# Fitting a minibinder to flavodoxin

A tryptophan sat in a loop at the heart of this site, offering a broad aromatic surface amid threonines, glycines and many acidic side chains. It belonged to our target, flavodoxin from *Maridesulfovibrio salexigens*. Every structure and outcome we will discuss was computed, and none rests on a binding measurement.

The target sequence: MSKSLIVYGSTTGNTETAAEYVAEAFENKEIDVELKNVTDVSVADLGNGYDIVLFGCSTWGEEEIELQDDFIPLYDSLENADLKGKKVSVFGCGDSDYTYFCGAVDAIEEKLEKMGAVVIGDSLKIDGDPERDEIVSWGSGIADKI

The starting minibinder, 88 residues long: SREERMEYGVLRAREIAYELAHNIKKGGEDAVREALARLASPEGRAEWKALVRKYLPPGYSDAEVDELFAVFEPLFRELLEKALAKMQ

The predicted pose of the binder on its target:
């Protein structure tokens, strides 16, 4: 059975809800899922035996790329993670009215690519409230590529 | 320290303002107008402050939450006013 880790940073709950829907999609595909708030994860944990690691992070800056605040320490030290060759995917909530719609998603994905991680599928960018059917559909597509 | 906790709290208060304003504007013009009206009343301000406390990590005193609400409120109002102007 494939093993996955979903790490999310969320303040008002939108990205947490999205992460829960991704976990549901993976569970429906019989993938073992560890769903963790970013505050419960160390950089070292990311390299431990998962077939895929997913990162969920809200973007909140109007004119700048502002990552969800709890995600910042993990993001800043992400280069220290043992993720070379590891399958990864990124999702998150943002506001399409802002200059950098879901810029945190793009920033995390760019760093992961530079580290040699294998980005699976297209990232999921959510405008506001997470919609279950959209997110489960996306998550199922990611799960099929593990 | 209190200084480090409050620096983090200011960041968090700003983020809460952005995310709450975004969720409210998805409810449309009436939702935005209602949120602004509640921000103008003592009872509504208390309700918004309770939401700020809800989304802060634990460990902030009542006085510290009052300080963080003072950061939250003008930004939150500005974001809602910008949203309302864009809807008209």
């Amino acid at each position: 059975m494939s093993k996955s880790l979903i790490v999310y940073g969320s303040t008002t709950g939108n990205t947490e809800t999205a992460a829960e829907y991704v976990a549901e999609a993976f569970e429906n595909k019989e993938i073992d899922v560890e769903l963790k708030n970013v505050t419960d994860v160390s950089v070292a944990d990311l390299g431990n035996g998962y077939d895929i690691v997913l990162f969920g992070c809200s973007t909140w800056g109007e004119e700048e790329i502002e990552l969800q605040d709890d995600f910042i320490p993990l993001y800043d030290s992400l280069e220290n993670a043992d993720l070379k060759g590891k399958k990864v995917s990124v999702f998150g909530c943002g506001d399409s009215d802002y200059t950098y719609f879901c810029g945190a998603v793009d920033a995390i994905e760019e760093k992961l690519e530079k580290m040699g991680a294998v980005v699976i599928g297209d990232s999921l960018k959510i405008d506001g409230d997470p919609e279950r059917d959209e997110i489960v559909s996306w998550g199922s597509g990611i799960a099929d590529k593990i | 320290s209190r200084e480090e906790r409050m620096e983090y709290g200011v960041l968090r208060a700003r983020e809460i303002a952005y995310e709450l304003a975004h969720n409210i504007k998805k409810g449309g013009e009436d939702a935005v107008r209602e949120a602004l009206a509640r921000l103008a009343s003592p009872e509504g301000r208390a309700e918004w402050k309770a939401l700020v406390r809800k989304y802060l990590p634990p460990g902030y005193s009542d006085a510290e939450v009052d300080e963080l609400f003072a950061v939250f409120e003008p930004l939150f109002r500005e974001l809602l006013e910008k949203a309302l102007a864009k809807m008209q």

A script chose the changes and made each variant from the best design so far, which we will call the template.

## 1. Y8K/Y55H

We begin with a pair. Binder Tyr8, on helix 1, touched target Asp69 and hydrogen-bonded to Asp70, while binder Tyr55, on helix 3, rested against target Thr11 and Thr12. With both replaced, predicted binding was about the same, and the template stayed. Lys8 formed salt bridges to both aspartates and His55 kept only Thr12, so gains and losses may have cancelled.

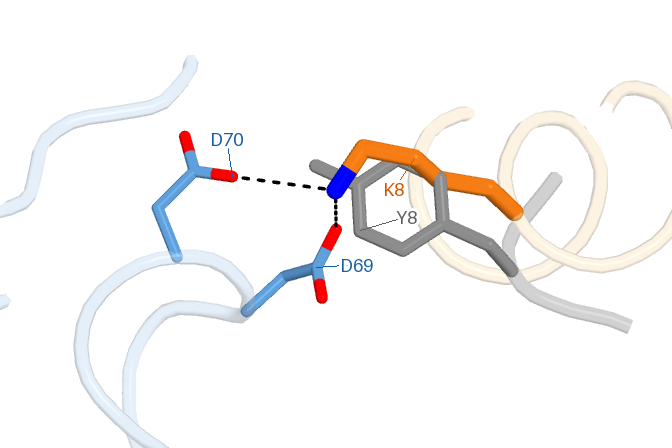
Y8K beside target Asp69 and Asp70, with the old side chain gray, the new one orange and target residues blue. Each close-up shows one of several predicted models, with close polar atoms joined by dashes; only those that persist from model to model count as bonds in the text.

## 2. E15H

Binder Glu15 hydrogen-bonded to target Thr11 and lay against Trp60 and Gln68, close to the negative charge of Asp69. The modelled interface improved with histidine, and this became the template. His15 still touched Trp60 and Gln68, and it hydrogen-bonded to target Glu66 and the Asp69 backbone. Taking a carboxylate out of an acidic patch probably relieved repulsion.

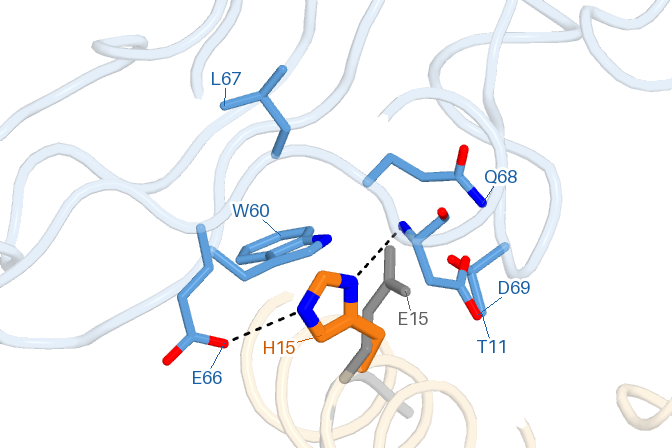
E15H among target Thr11, Trp60, Glu66, Gln68 and Asp69.

## 3. H15Q

That histidine, spanning target Trp60, Glu66, Gln68 and Asp69, next became glutamine. Predicted binding held level, and His15 was retained. Gln15 touched target Gln68 and Asp69 and hydrogen-bonded to the Leu67 backbone. Two different polar residues served equally, suggesting that losing the negative charge mattered more than any particular bond.

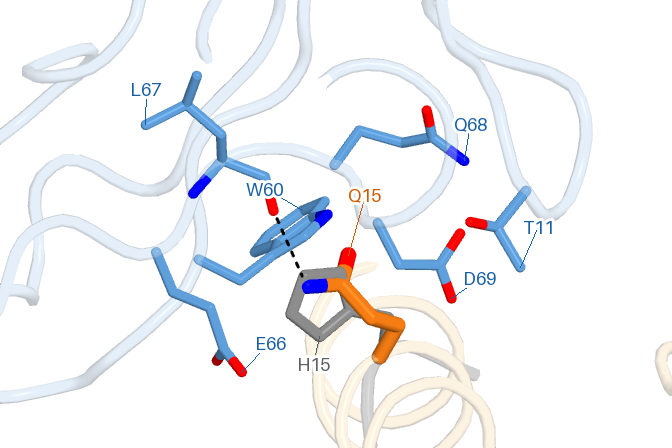
H15Q with target Trp60, Glu66, Leu67, Gln68 and Asp69.

## 4. L11R

Binder Leu11 leaned on target Asp69. Arginine in its place gave weaker predicted binding. It only grazed target Asp69 and Ile72, so a useful packing contact was perhaps given up with no salt bridge at that position in return.

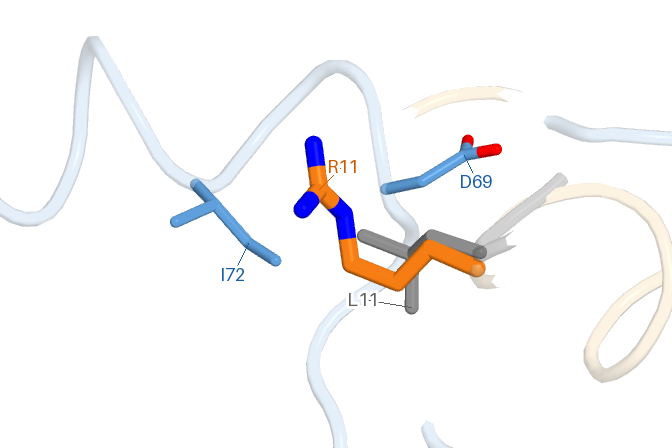
L11R near target Asp69 and Ile72.

## 5. Y8K

Binder Tyr8, still hydrogen-bonded to target Asp70, now changed to lysine alone. Predicted binding was stronger, and Lys8 joined His15 in the template. Curiously, the lysine made no lasting contact with the target, so direct contacts did not explain the gain. Longer-range attraction to the acidic surface is one possibility.

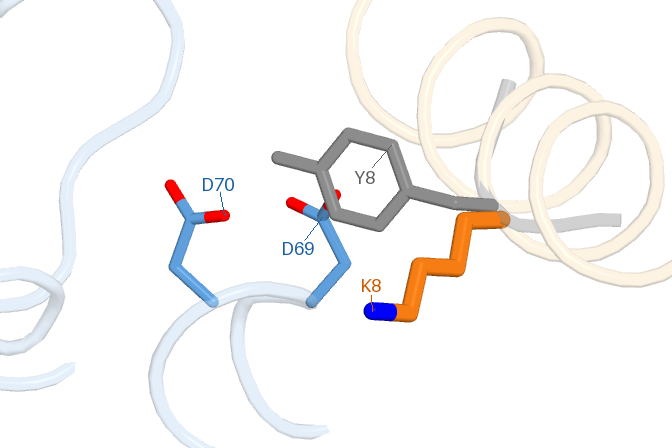
Y8K with target Asp69 and Asp70.

## 6. E19L

Binder Glu19 hydrogen-bonded to the target's Thr12 side chain and to the backbone at Thr12 and Asn14, and it touched Trp60. With leucine, the modelled interface deteriorated sharply. The binder could no longer be placed reliably. A carboxylate suits the backbone amides of a loop, and leucine's side chain cannot accept hydrogen bonds, so an anchor had probably been removed.

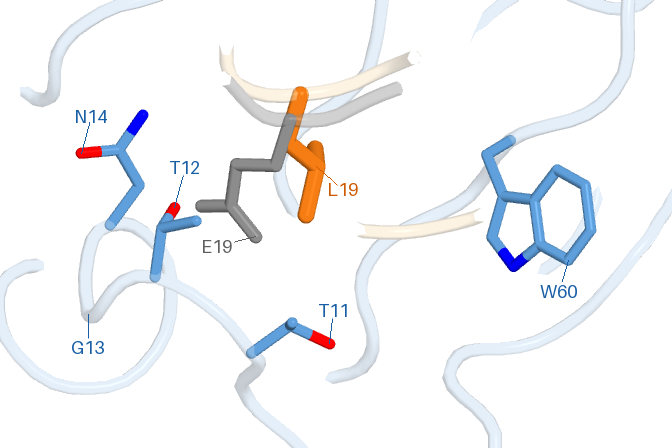
E19L at target Thr11, Thr12, Gly13, Asn14 and Trp60.

## 7. Y18D

The ring of binder Tyr18 nestled among target Trp60, Gly61, Glu62 and Tyr98. Aspartate weakened predicted binding. It still touched both aromatic residues and hydrogen-bonded to Tyr98 and the Gly61 backbone, but brought negative charge near target Glu66. Repulsion and the smaller surface likely outweighed those bonds.

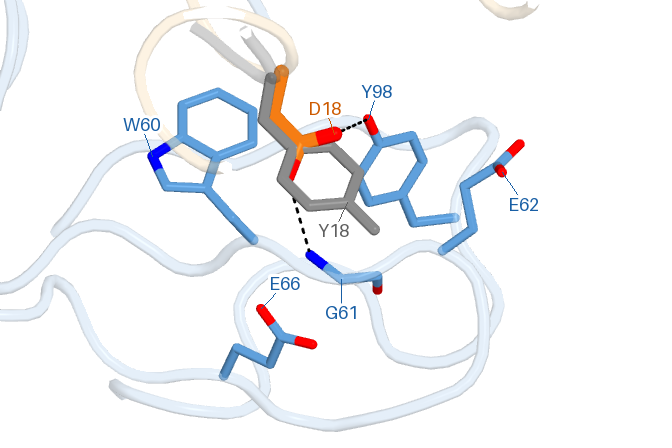
Y18D among target Trp60, Gly61, Glu62, Glu66 and Tyr98.

## 8. K26Q/Y55H

Binder Lys26 formed a salt bridge with target Asp127 and touched Gly128, while binder Tyr55 lay on target Thr12. Changing both improved the modelled interface, and both changes were carried forward. Gln26 settled against target Gly128 and Asp129, His55 stayed on Thr12, and binder His22 gained packing with target Asp127 and Gly128. A closer fit along that loop may have helped, though neither change can be credited alone.

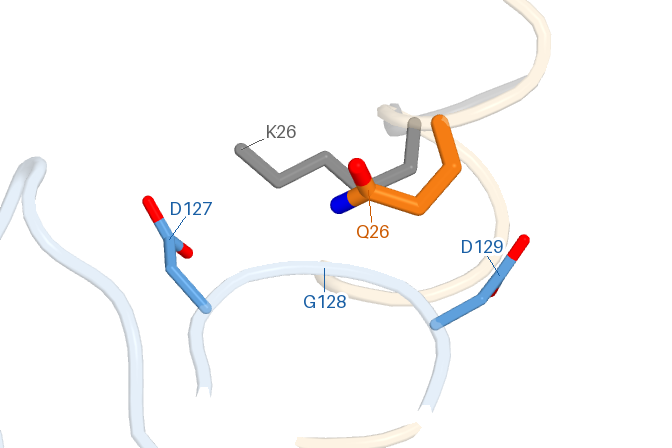
K26Q beside target Asp127, Gly128 and Asp129.

## 9. K8H/Y18V

Binder Lys8 had no regular partner, whereas binder Tyr18 contacted target Trp60, Gly61, Glu62 and Tyr98, now with a hydrogen bond to the Glu62 backbone. Predicted binding was far weaker after the double change. No reliable arrangement of the complex emerged. Losing the ring seemed the likelier cause, although this variant alone could not separate the two changes.

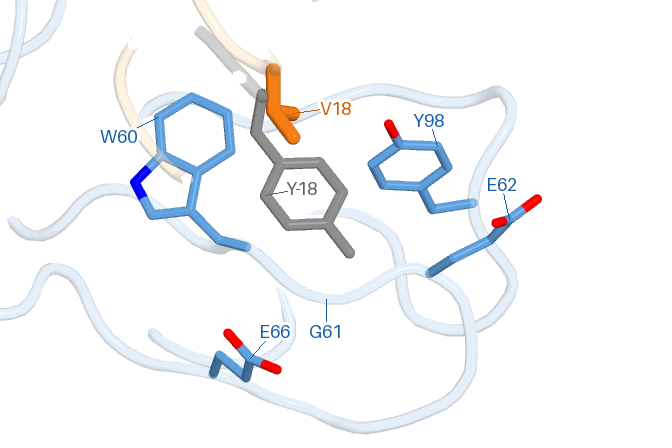
Y18V with target Trp60, Gly61, Glu62 and Tyr98.

## 10. Y18M/H22V

Here the same tyrosine changed along with binder His22, which touched target Trp60 and Asp127 and hydrogen-bonded to Asp95 and the Gly128 backbone. The modelled interface deteriorated greatly. Met18 reached only Trp60, and Val22 touched Trp60, Asp95 and Gly128 without hydrogen bonds. Either loss, or both, could have been responsible.

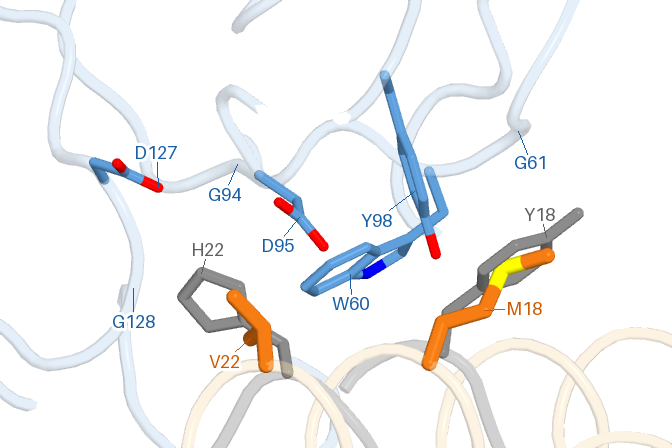
Y18M/H22V among target Trp60, Gly61, Asp95, Tyr98, Asp127 and Gly128.

## 11. Q26R

Binder Gln26 rested on target Gly128 and Asp129. When it became arginine, predicted binding weakened. Yet Arg26 formed salt bridges with target Asp95 and Asp127. Binder His22 lost its contact with Asp127, hinting that the long cation disturbed its neighbour's fit.

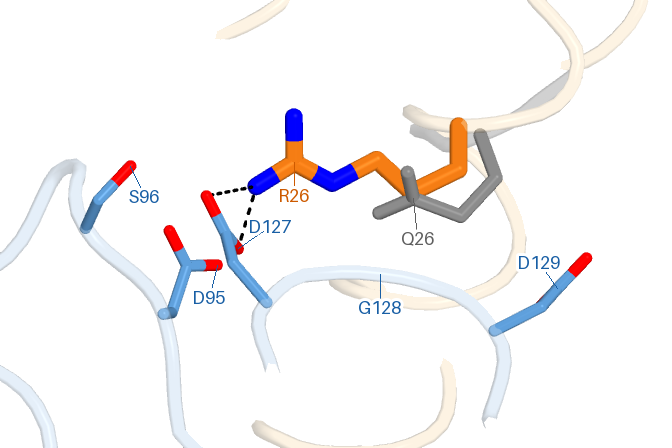
Q26R near target Asp95, Asp127, Gly128 and Asp129.

## 12. H22K

What about lysine in place of binder His22, between target Trp60, Asp95, Asp127 and Gly128? Predicted binding was much weaker. Lys22 paired with both aspartates but gave up Trp60 and the hydrogen bond to the Gly128 backbone. Opposite charge apparently could not substitute for histidine's fit.

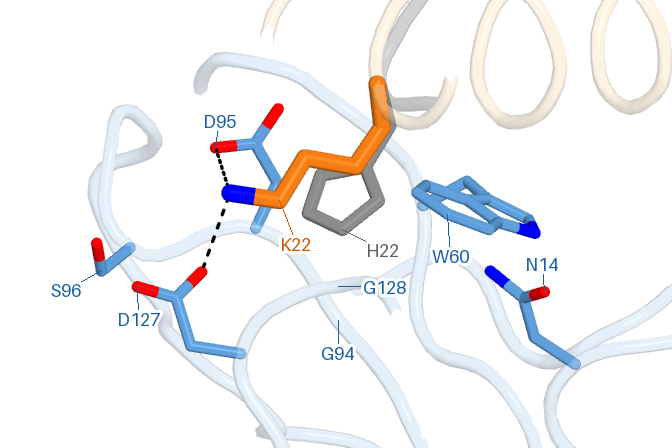
H22K among target Trp60, Asp95, Asp127 and Gly128.

## 13. R12K

Binder Arg12 formed salt bridges to target Asp69 and Asp70. Lysine left the modelled interface about as good as before, and the template kept arginine. Both bridges survived, suggesting that either positive side chain could do this job.

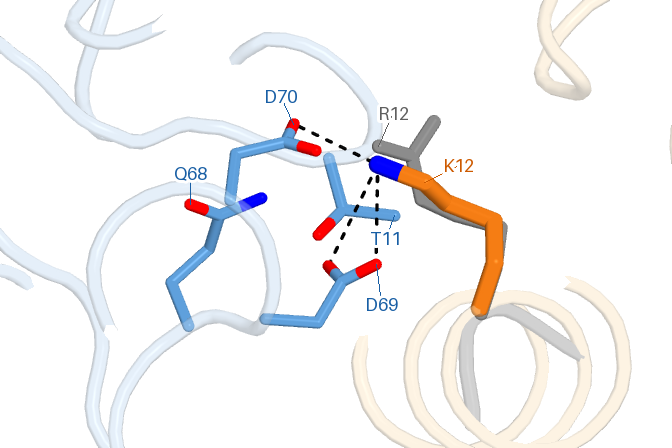
R12K beside target Asp69 and Asp70.

## 14. H22T

Threonine now replaced binder His22, with its contacts to target Trp60, Asp95, Asp127 and Gly128. There was little difference in predicted binding, so His22 stayed. Though smaller, Thr22 preserved both the Trp60 contact and the hydrogen bond to Asp95, which may be the combination that counts here.

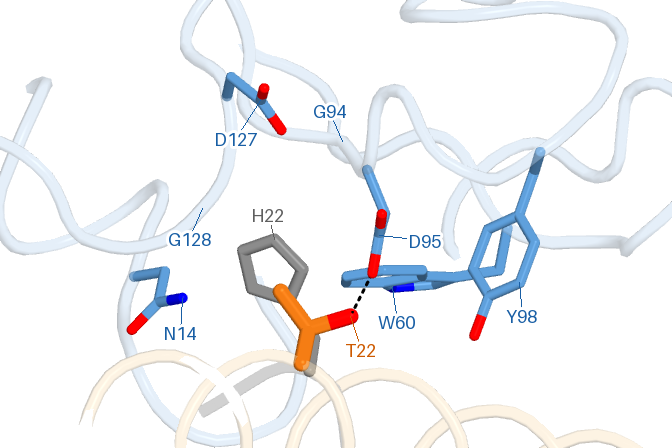
H22T with target Trp60, Asp95, Asp127 and Gly128.

## 15. H55F/K82R

Binder His55 touched target Thr12, and binder Lys82, on helix 4, formed a salt bridge with target Glu62. The two changes left predicted binding essentially unchanged, and neither was adopted. Phe55 and Arg82 each reproduced the earlier contact, which probably explains the tolerance.

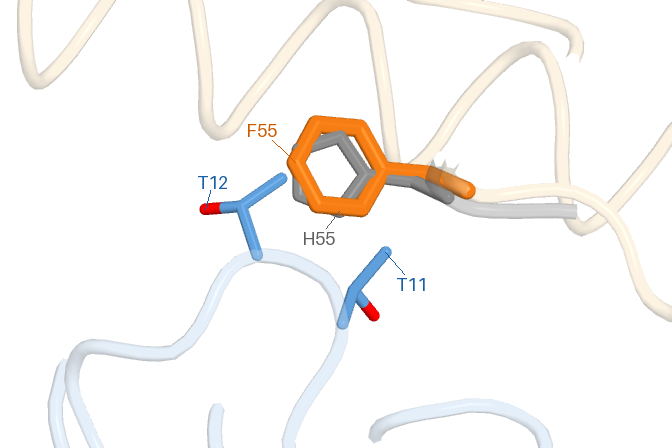
H55F next to target Thr11 and Thr12.

## 16. Y18L/H55N

This variant replaced binder Tyr18, set against target Trp60, Gly61, Glu62 and Tyr98, and binder His55, on target Thr12. A large deterioration of the modelled interface followed. Asn55 kept Thr12, while Leu18 reached the two aromatics but lost Gly61 and Glu62. Binder Glu19 also lost its hold on target Asn14. Suspicion fell mainly on position 18, though the change was not isolated.

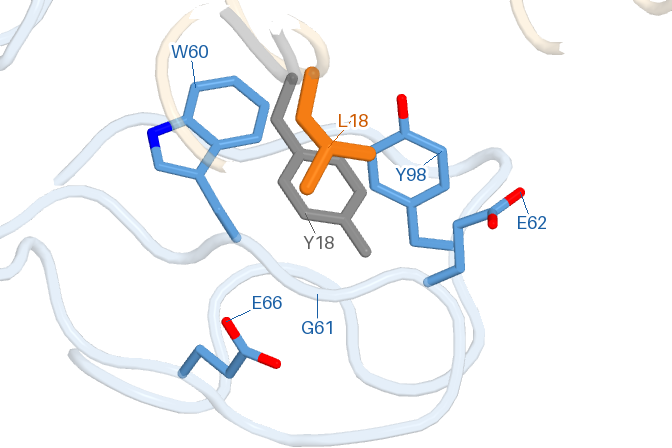
Y18L among target Trp60, Gly61, Glu62 and Tyr98.

## 17. H22F

Binder His22, hydrogen-bonded to target Asp95 and the Gly128 backbone, became phenylalanine. Predicted binding fell steeply. Phe22 lay against target Trp60, Gly94, Asp95 and Gly128 but made neither bond. Given that threonine was tolerated, the likely trouble was a bulky nonpolar ring covering Asp95 without offering it a partner.

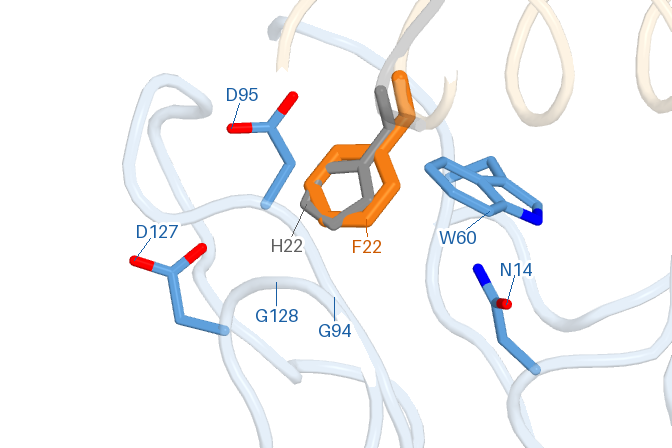
H22F against target Trp60, Gly94, Asp95 and Gly128.

## 18. K8H

Binder Lys8, which had no persistent target contact, became histidine on its own. The modelled interface fared about the same, and lysine remained. His8 found no steady partner either, so a full positive charge seemed unnecessary here. This also pointed to Y18V as the damaging change in variant 9.

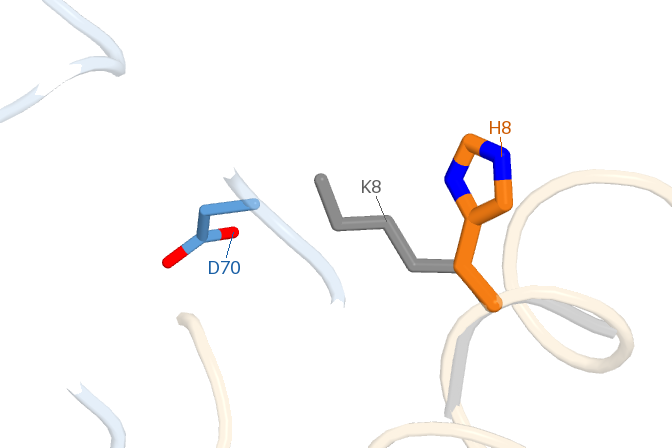
K8H near target Asp70.

## 19. R14Y

Binder Arg14 formed a salt bridge with target Glu66. With tyrosine, predicted binding hardly moved, and the template stood. Tyr14 made no stable contact with the target, so that bridge appeared dispensable.

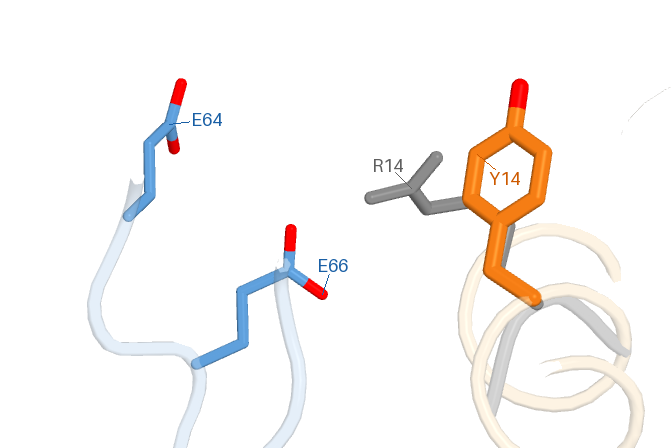
R14Y near target Glu64 and Glu66.

## What this target wants from a binder

The best design overall was variant 8, carrying Y8K/E15H/K26Q/Y55H. Its predicted binding was far stronger than that of the starting design, and its interface was modelled with confidence.

Its sequence: SREERMEKGVLRARHIAYELAHNIKQGGEDAVREALARLASPEGRAEWKALVRKHLPPGYSDAEVDELFAVFEPLFRELLEKALAKMQ

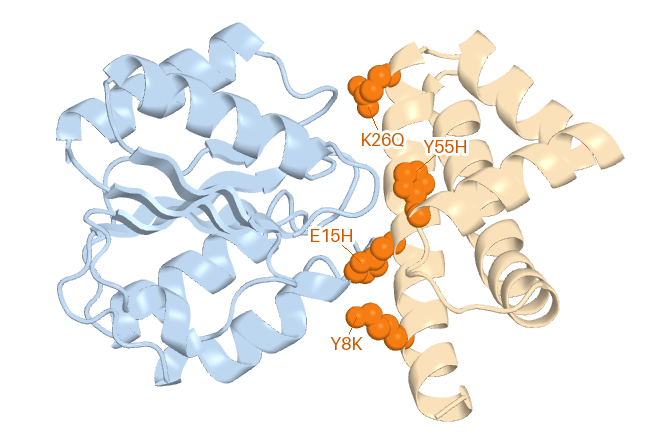
The whole final complex, with the target pale blue, the binder pale orange and side chains that differ from the start as orange spheres.

So what should we take away? The predictions favored an interface carried by binder positions 15, 18, 19 and 22, on one face of helix 1, all touching target Trp60. At 15 they preferred a neutral polar residue, histidine or glutamine. At 18 they preferred tyrosine, spanning target Trp60, Gly61, Glu62 and Tyr98. At 19 they favored glutamate, bonded to the target's Thr12 loop, and at 22 histidine or threonine, able to touch Trp60 while hydrogen-bonding to target Asp95.

The binder's periphery was more forgiving. Position 12 accepted arginine or lysine, position 8 lysine or histidine, and positions 14, 55 and 82 also tolerated substitution. Glutamine was preferred to arginine at 26.

The predictions argued against acidic residues at binder positions 15 and 18, against giving up the ring at 18, and against nonpolar replacements at 19 and 22. They also argued against adding positive charge simply because the target is acidic: at positions 11, 22 and 26 it weakened predicted binding, even where new salt bridges formed.